Antibody Fv design against small, acid-soluble spore protein I

The target was small, acid-soluble spore protein I from Geobacillus kaustophilus.

Target sequence: MDLNLREAIMHNVANNTKEQLEHTIEDAIQRGEEKYLPGLGVLFEAIWTHANEQQKDMMLTTLEQAVKQ

Starting Fv, with heavy (HC) and light (LC) chains each numbered sequentially: VH: QVQLVQSGAEVKKPGASVKVSCKASGYTFTSHGINWVRQAPGQGLEWMGWIYPDDGDTNYAQKVQGRVTMTADTSTSTAYMDLRSLRSDDTAVYYCARLLTSADGPRVAVWGQGTTVTVSS VL: DIVMTQTPLSLSVTPGQPASISCKSSQSHLQRNGYSTLYWYLQKPGQPPQLLIYKISNRASGVPDRFSGSGSGTDFTLKISRVEAEDVGIYYCMQQMQRTNTFGQGTKVEIK

Co-folded model of the target and the binder:
């Protein structure tokens, strides 16, 4: 049931350390297949919804620069 | 302890094929990609491609595109590199490697011992 | 195609002196979502390569602190603050970029 893609992704990483999460993110980016994008999206959502305003501002500054390339 | 153990040396004629095996142990085989890198005598390292054993995803260097097939057998934790239509300039030591560091242990890359492939008429 | 250019191609160093190796990427345009990073390997005579530096500046496990990496964009540097006899070999940079890995041509380091 694809209704719970968020739940499935979060469940798969629930026990990951910071270093394991880094590996998961970088692995998905390096492989470059579109099928990995939903997982990256879920992880970003988790980051965003737990970030404070300063952290969001820093992320937005970085994102603004990335999209201007 | 993570290890990659490769098959033995091969001597081939031009036009033949070679298949090198790379048996992994000491880690979850499907958690990391396997890269193949070769080194011709007296030359530098040349990346040939990678395979991710979990779904069989591959990418090959342009120079060998069309002549190489990389596969993985998860039941035996073994990766394979099959190079076809061999030429004398394919003579090299062929390595399998985990080029990216493990997040769960020592921060090291792991390389197989190398497999010498000699292509001569 | 990406080309990684190392300079110098050969380096002869008095023991105890510093050494510096440059690695430059030919990447002239970034693709969308242009993640990349850089690794340094040492290949000692008769051995497979061994990892020295990952992700530009992080030392691999067991690598002495006399090795340091730096750089950004297209320009990267490996420094050895004091070269020792055991540091002899061929040093390779490798750029990890979007589904590919690309090695530089290598820098041979010798003791004079």
């Amino acid at each position: 049931m694809d209704l719970n893609l968020r739940e499935a992704i979060m469940h798969n990483v629930a026990n990951n350390t910071k270093e394991q999460l880094e590996h998961t993110i970088e692995d998905a980016i390096q492989r470059g297949e579109e099928k990995y994008l939903p997982g990256l999206g879920v992880l970003f959502e988790a980051i965003w919804t737990h970030a404070n305003e300063q952290q969001k501002d820093m992320m937005l500054t970085t994102l603004e620069q990335a999209v201007k390339q | 302890q993570v290890q990659l153990v490769q098959s033995g040396a091969e001597v081939k004629k031009p036009g033949a094929s070679v298949k090198v095996s790379c048996k992994a142990s000491g880690y979850t085989f499907t958690s990391h990609g396997i890269n193949w890198v070769r080194q011709a005598p007296g030359q530098g390292l040349e990346w040939m491609g990678w395979i991710y054993p979990d779904d069989g995803d591959t990418n090959y260097a342009q120079k060998v595109q069309g002549r190489v097939t990389m596969t993985a057998d998860t039941s035996t934790s073994t990766a394979y590199m099959d190079l076809r239509s061999l030429r004398s300039d394919d003579t090299a030591v062929y390595y399998c490697a985990r080029l990216l560091t493990s997040a769960d242990g020592p921060r090291v890359a792991v390389w197989g011992q190398g497999t010498t492939v000699t292509v001569s008429s | 195609d990406i080309v990684m250019t190392q300079t110098p191609l050969s380096l002869s160093v008095t023991p105890g002196q510093p050494a510096s190796i440059s690695c430059k990427s030919s990447q002239s345009h970034l693709q969308r979502n242009g993640y990349s990073t850089l690794y340094w390997y040492l290949q000692k005579p008769g051995q497979p390569p061994q990892l020295l530096i990952y992700k530009i500046s992080n030392r691999a496990s067991g690598v002495p602190d006399r090795f340091s990496g730096s750089g950004s964009g297209t320009d990267f540097t490996l420094k050895i603050s004091r070269v020792e006899a055991e540091d002899v070999g061929i040093y390779y940079c490798m750029q990890q970029m979007q589904r590919t890995n690309t090695f530089g041509q290598g820098t041979k380091v010798e003791i004079k």

Every structure and binding outcome here was predicted from a modeled interface, not measured.

The first mutant was HC G105→K + LC Q96→R, in CDR-H3 and CDR-L3. The starting design could not be placed reliably, so the old contacts were unknown. As a result of the pair, a little predicted affinity was gained, and both were kept. LC R96 lay against target Q30 and hydrogen-bonded to it, while HC K105 found no lasting partner. Neither mutation was tested alone.

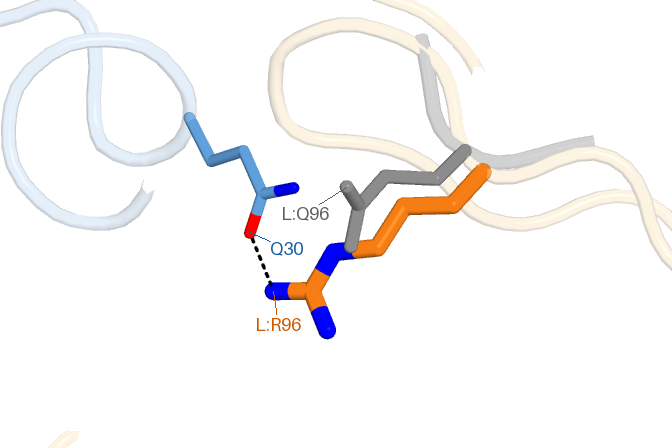
LC Q96→R beside target Q30, with the old side chain gray, the new one orange and the target blue. Dashes in these pictures mark polar contacts in a single prediction; some don't hold up in repeat predictions, and the text doesn't count them.

In HC D57→E + HC T101→S, the old CDR-H2 aspartate sat near the like-charged target E33, and the CDR-H3 threonine rested on target H23. Binding was expected to be on par with the best design so far, which stood. HC E57 reached target R31 and Y36, and HC S101 hydrogen-bonded to target H23. The acid remained near E33, however, and bonds lost elsewhere may have offset the gains.

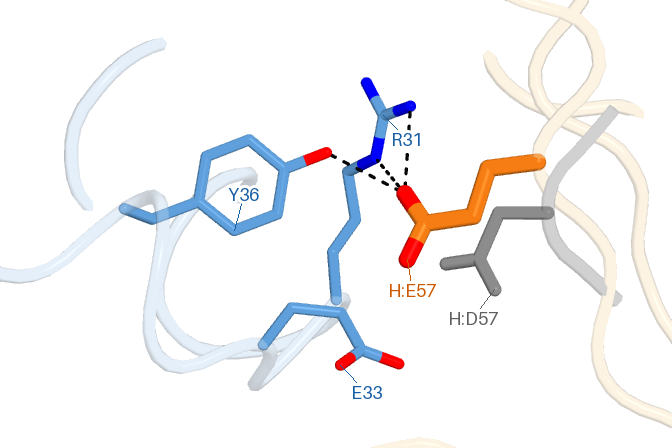
HC D57→E with target R31, E33 and Y36.

HC T101→S + LC M97→Q changed the same threonine and a CDR-L3 methionine that had no stable contact. With both applied, binding was presumably maintained, and neither was kept. The serine again bonded to target H23, and the LC Q97 backbone to target Q30, but HC S102 lost target H23 and E26, suggesting an even trade.

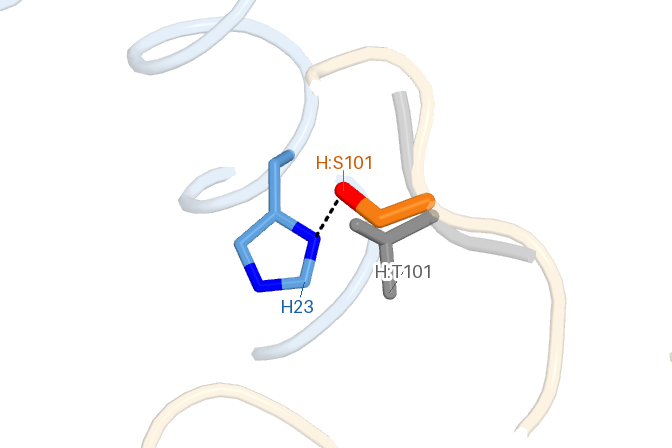
HC T101→S with target H23.

HC R107→P + LC M97→Q replaced a CDR-H3 arginine that grazed target E19, along with the same methionine. Predicted affinity was lost, and the pair was dropped. The mutant had no reliable placement on the target. Since the glutamine had just been tolerated, suspicion fell on proline, which restricts the backbone and here removed a positive charge near an acid.

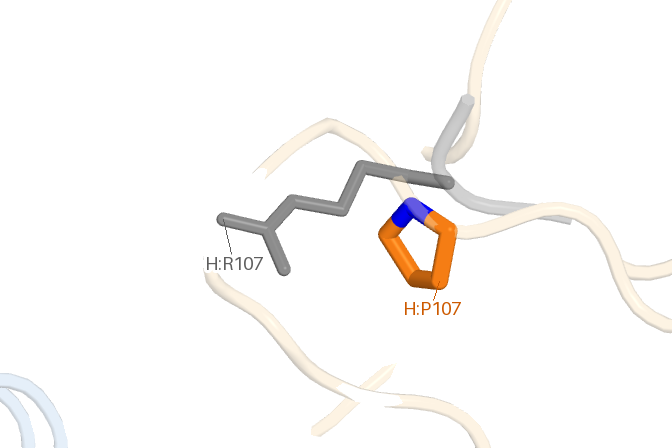
HC R107→P, with the old binder laid onto the new pose.

In HC L100→Y + LC M97→Q, neither the CDR-H3 leucine nor the methionine had held a target contact. Binding was expected to be stronger than that of the best design so far, and both were carried forward. HC Y100 and the LC Q97 backbone each hydrogen-bonded to target Q30. Tyrosine offers reach and a hydroxyl that leucine lacks, which plausibly helped, though the gain belonged to the pair.

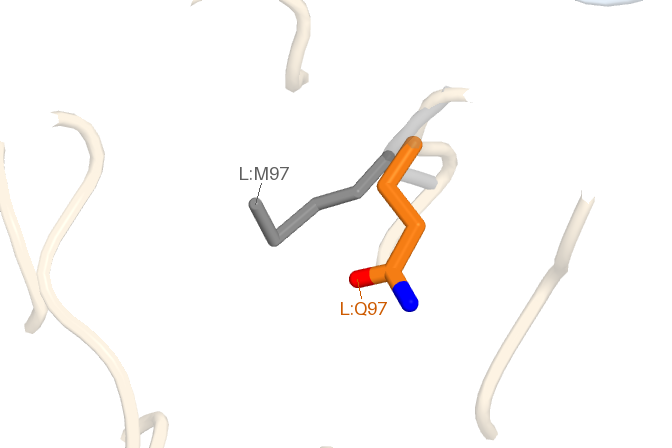
LC M97→Q in CDR-L3.

HC D104→E + LC I56→T altered a CDR-H3 aspartate hydrogen-bonded to target Q20 and a CDR-L2 isoleucine without a regular partner. With these applied, binding was presumably maintained, and neither was adopted. HC E104 only brushed Q20 and LC T56 stayed unengaged, suggesting that the bond mattered little.

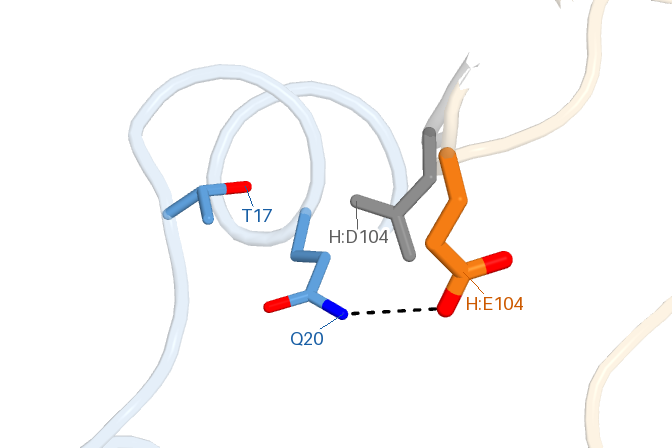
HC D104→E with target T17 and Q20.

Next came HC D57→E + HC Y100→L. The aspartate by then formed a salt bridge with target R31 and a hydrogen bond with target Y36, while the tyrosine held target Q30. As a result of the pair, modeled affinity fell, and it was set aside. Glutamate preserved the aspartate's contacts, but leucine lost Q30. HC D57→E had earlier been tolerated in another pair, making tyrosine's removal the likelier cause.

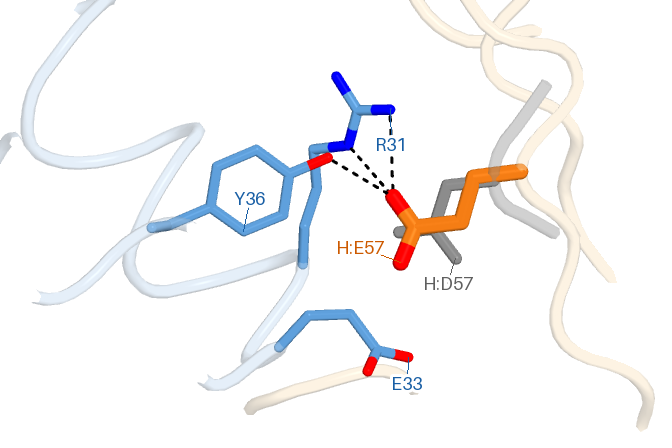
HC D57→E near target R31, E33 and Y36.

HC T101→S was then tried alone, when the threonine had no persistent contact. Predicted binding was probably weaker than that of the best design so far, so threonine stayed. Serine hydrogen-bonded to target H23 and HC S102 gained bonds to the target backbone, but HC D57 lost its salt bridge with target R31. That loss may have outweighed the additions.

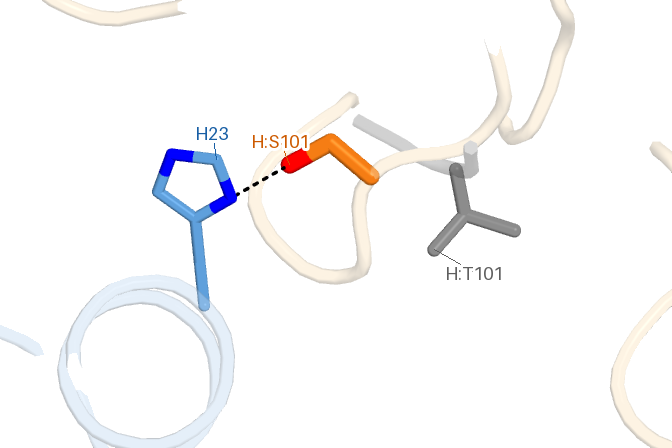
HC T101→S beside target H23.

LC Q97→V + LC R99→A changed two CDR-L3 residues whose backbones bonded to target Q30. The arginine also bonded to the backbone of target R31 and formed a salt bridge with target E33. With both applied, binding was presumably reduced, and they were discarded. LC A99 kept only its backbone bond, and LC V97 scarcely reached Q30. Losing the charge opposite E33 was a plausible cause, although valine may have contributed.

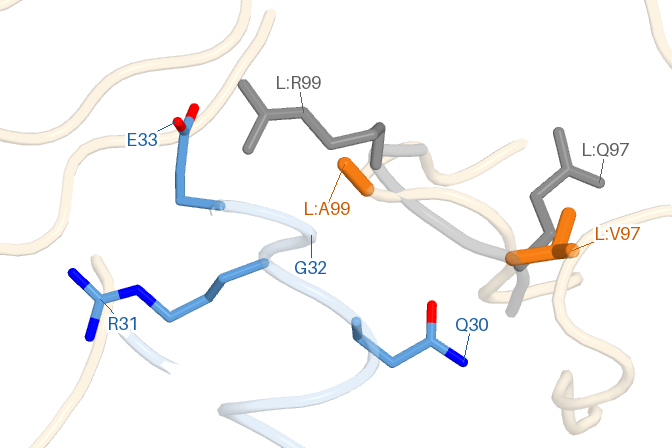
LC Q97→V + LC R99→A with target Q30, R31, G32 and E33.

LC K55→R replaced a CDR-L2 lysine that formed salt bridges with target E22 and E26. As a result, predicted affinity was gained, and the mutation was kept. Arginine bridged only to E22 but lay against both glutamates. HC R107 also gained a salt bridge to target E22, and HC Y52 a hydrogen bond to target D27. The broad guanidinium group may have fitted this acidic helix face better, despite some bonds to target Q30 being lost.

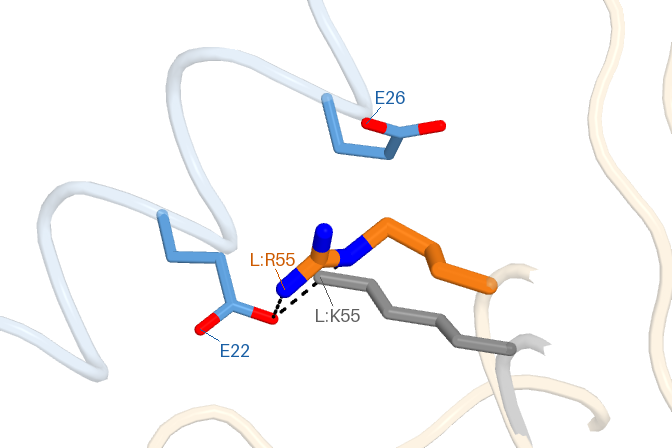
LC K55→R with target E22 and E26.

HC H32→S shrank a CDR-H1 histidine that leaned on target H23. Binding was expected to match the best design so far, which was retained. Serine hardly met H23, but HC W50 and HC Y100 gained contacts with target Q30, perhaps in compensation.

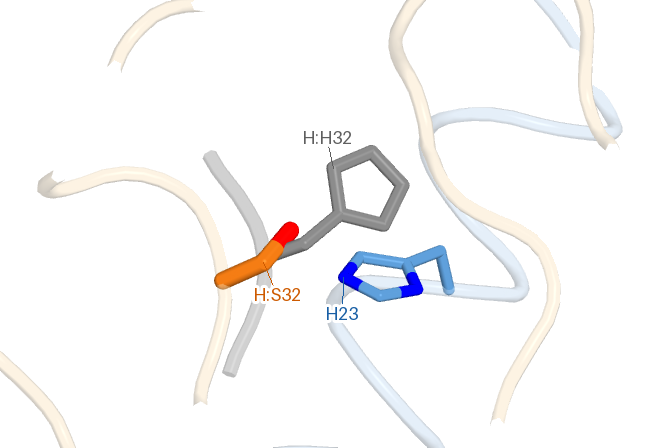
HC H32→S with target H23.

HC D54→Q changed a CDR-H2 aspartate salt-bridged to target R31. With it applied, binding was presumably maintained, and it was not adopted. Glutamine made no lasting contact, and HC D55 lost target K35 and Y36. HC D57 settled against R31, so a neighboring acid may have covered for the missing one.

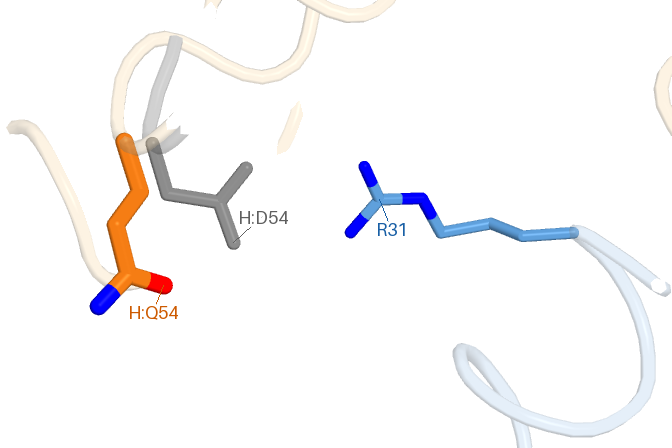
HC D54→Q with target R31.

LC R55→K + LC R96→K exchanged two arginines, the first against target E22 and E26, the second salt-bridged to target D27 and touching target Q30. Computed affinity was lost as a result, and both arginines stayed. LC K55 bridged both glutamates, while LC K96 still touched Q30 but lost D27. Charge alone was apparently insufficient, as already seen at LC 55, though the share due to LC 96 was not isolated.

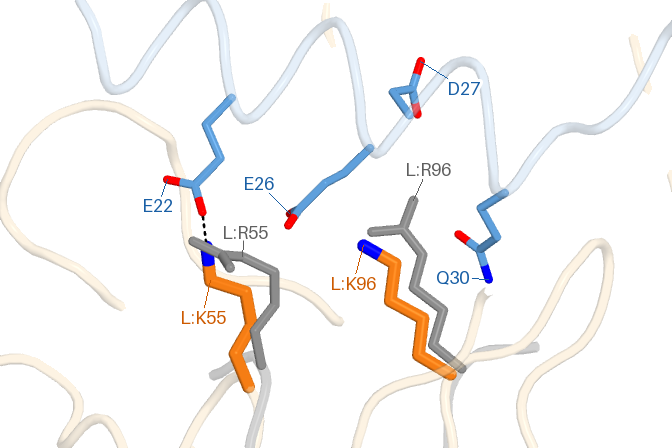
LC R55→K + LC R96→K with target E22, E26, D27 and Q30.

HC D54→S returned to the aspartate paired with target R31. Expected binding was level with the best design so far, which stood. Serine only skimmed R31, while HC D57 again closed against it, and LC N33 and LC Q98 gained bonds to the target backbone. Both replacements thus suggested that this salt bridge was dispensable.

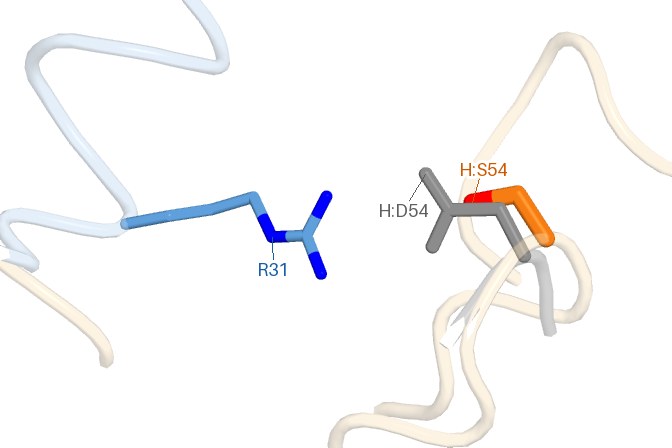
HC D54→S with target R31.

HC H32→L replaced the histidine resting on target H23. With it applied, binding was presumably enhanced slightly, and it was kept. Leucine made only glancing contact with target D27, while HC W50 came against target Q30 and R31 and HC D57 bonded to target Y36. Leucine's own contacts did not explain the gain. Its nonpolar bulk may have supported nearby loops in a way serine could not.

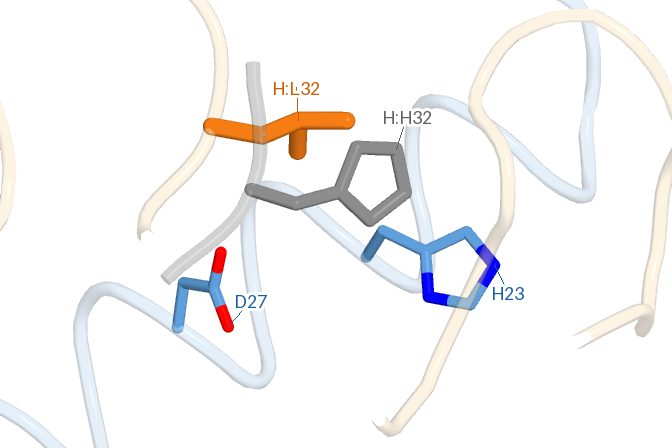
HC H32→L with target H23 and D27.

LC Y35→S changed a CDR-L1 tyrosine that hydrogen-bonded to target E26 and lay across target E26, I29 and Q30. As a result, a great deal of predicted affinity was lost, and tyrosine was retained. Serine merely grazed I29, and CDR-H2 contacts with target Q30, R31 and Y36 also slipped. The ring probably both covered the helix surface and carried the hydroxyl out to E26.

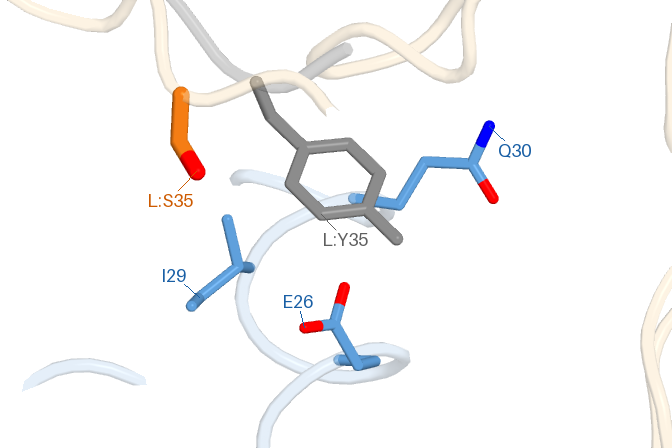
LC Y35→S with target E26, I29 and Q30.

The best design overall carried HC H32→L + HC L100→Y + HC G105→K + LC K55→R + LC Q96→R + LC M97→Q. It was predicted to bind far better than the start, with moderate confidence in its interface.

Final sequence: VH: QVQLVQSGAEVKKPGASVKVSCKASGYTFTSLGINWVRQAPGQGLEWMGWIYPDDGDTNYAQKVQGRVTMTADTSTSTAYMDLRSLRSDDTAVYYCARLYTSADKPRVAVWGQGTTVTVSS VL: DIVMTQTPLSLSVTPGQPASISCKSSQSHLQRNGYSTLYWYLQKPGQPPQLLIYRISNRASGVPDRFSGSGSGTDFTLKISRVEAEDVGIYYCMQRQQRTNTFGQGTKVEIK

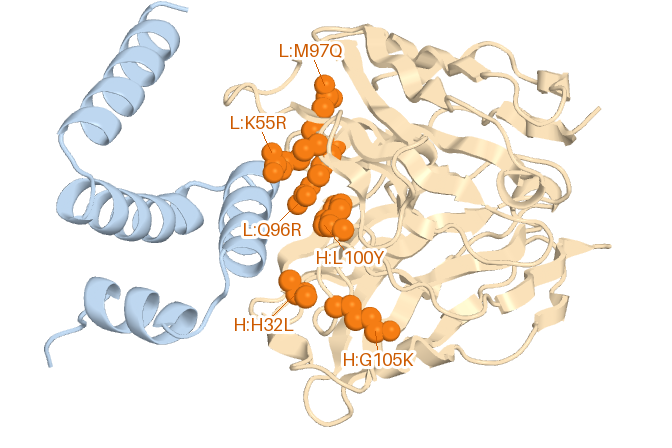
The final complex, with the target pale blue, the binder pale orange and the changed side chains as orange spheres.

The predictions favored a binder that surrounded target Q30 with aromatic and hydrogen-bonding groups. The clearest need was tyrosine at LC 35, spanning target E26, I29 and Q30. Tyrosine at HC 100 was also favored, on evidence from paired mutations, with HC W50 and CDR-L3 completing the enclosure. Arginines suited the target's acids: LC R55 and HC R107 at E22, LC R96 at D27, and LC R99 at E33, although only LC 55 was tested alone. The CDR-H2 aspartates HC D54, D55 and D57 together met target R31, K35 and Y36, with HC D54 appearing replaceable. Leucine was slightly preferred at HC 32.

The predictions argued against shrinking either tyrosine, trading those arginines for lysine or alanine, and placing proline at HC 107. Adding a hydrogen bond to target H23 through serine at HC 101 brought no predicted benefit in any mutant.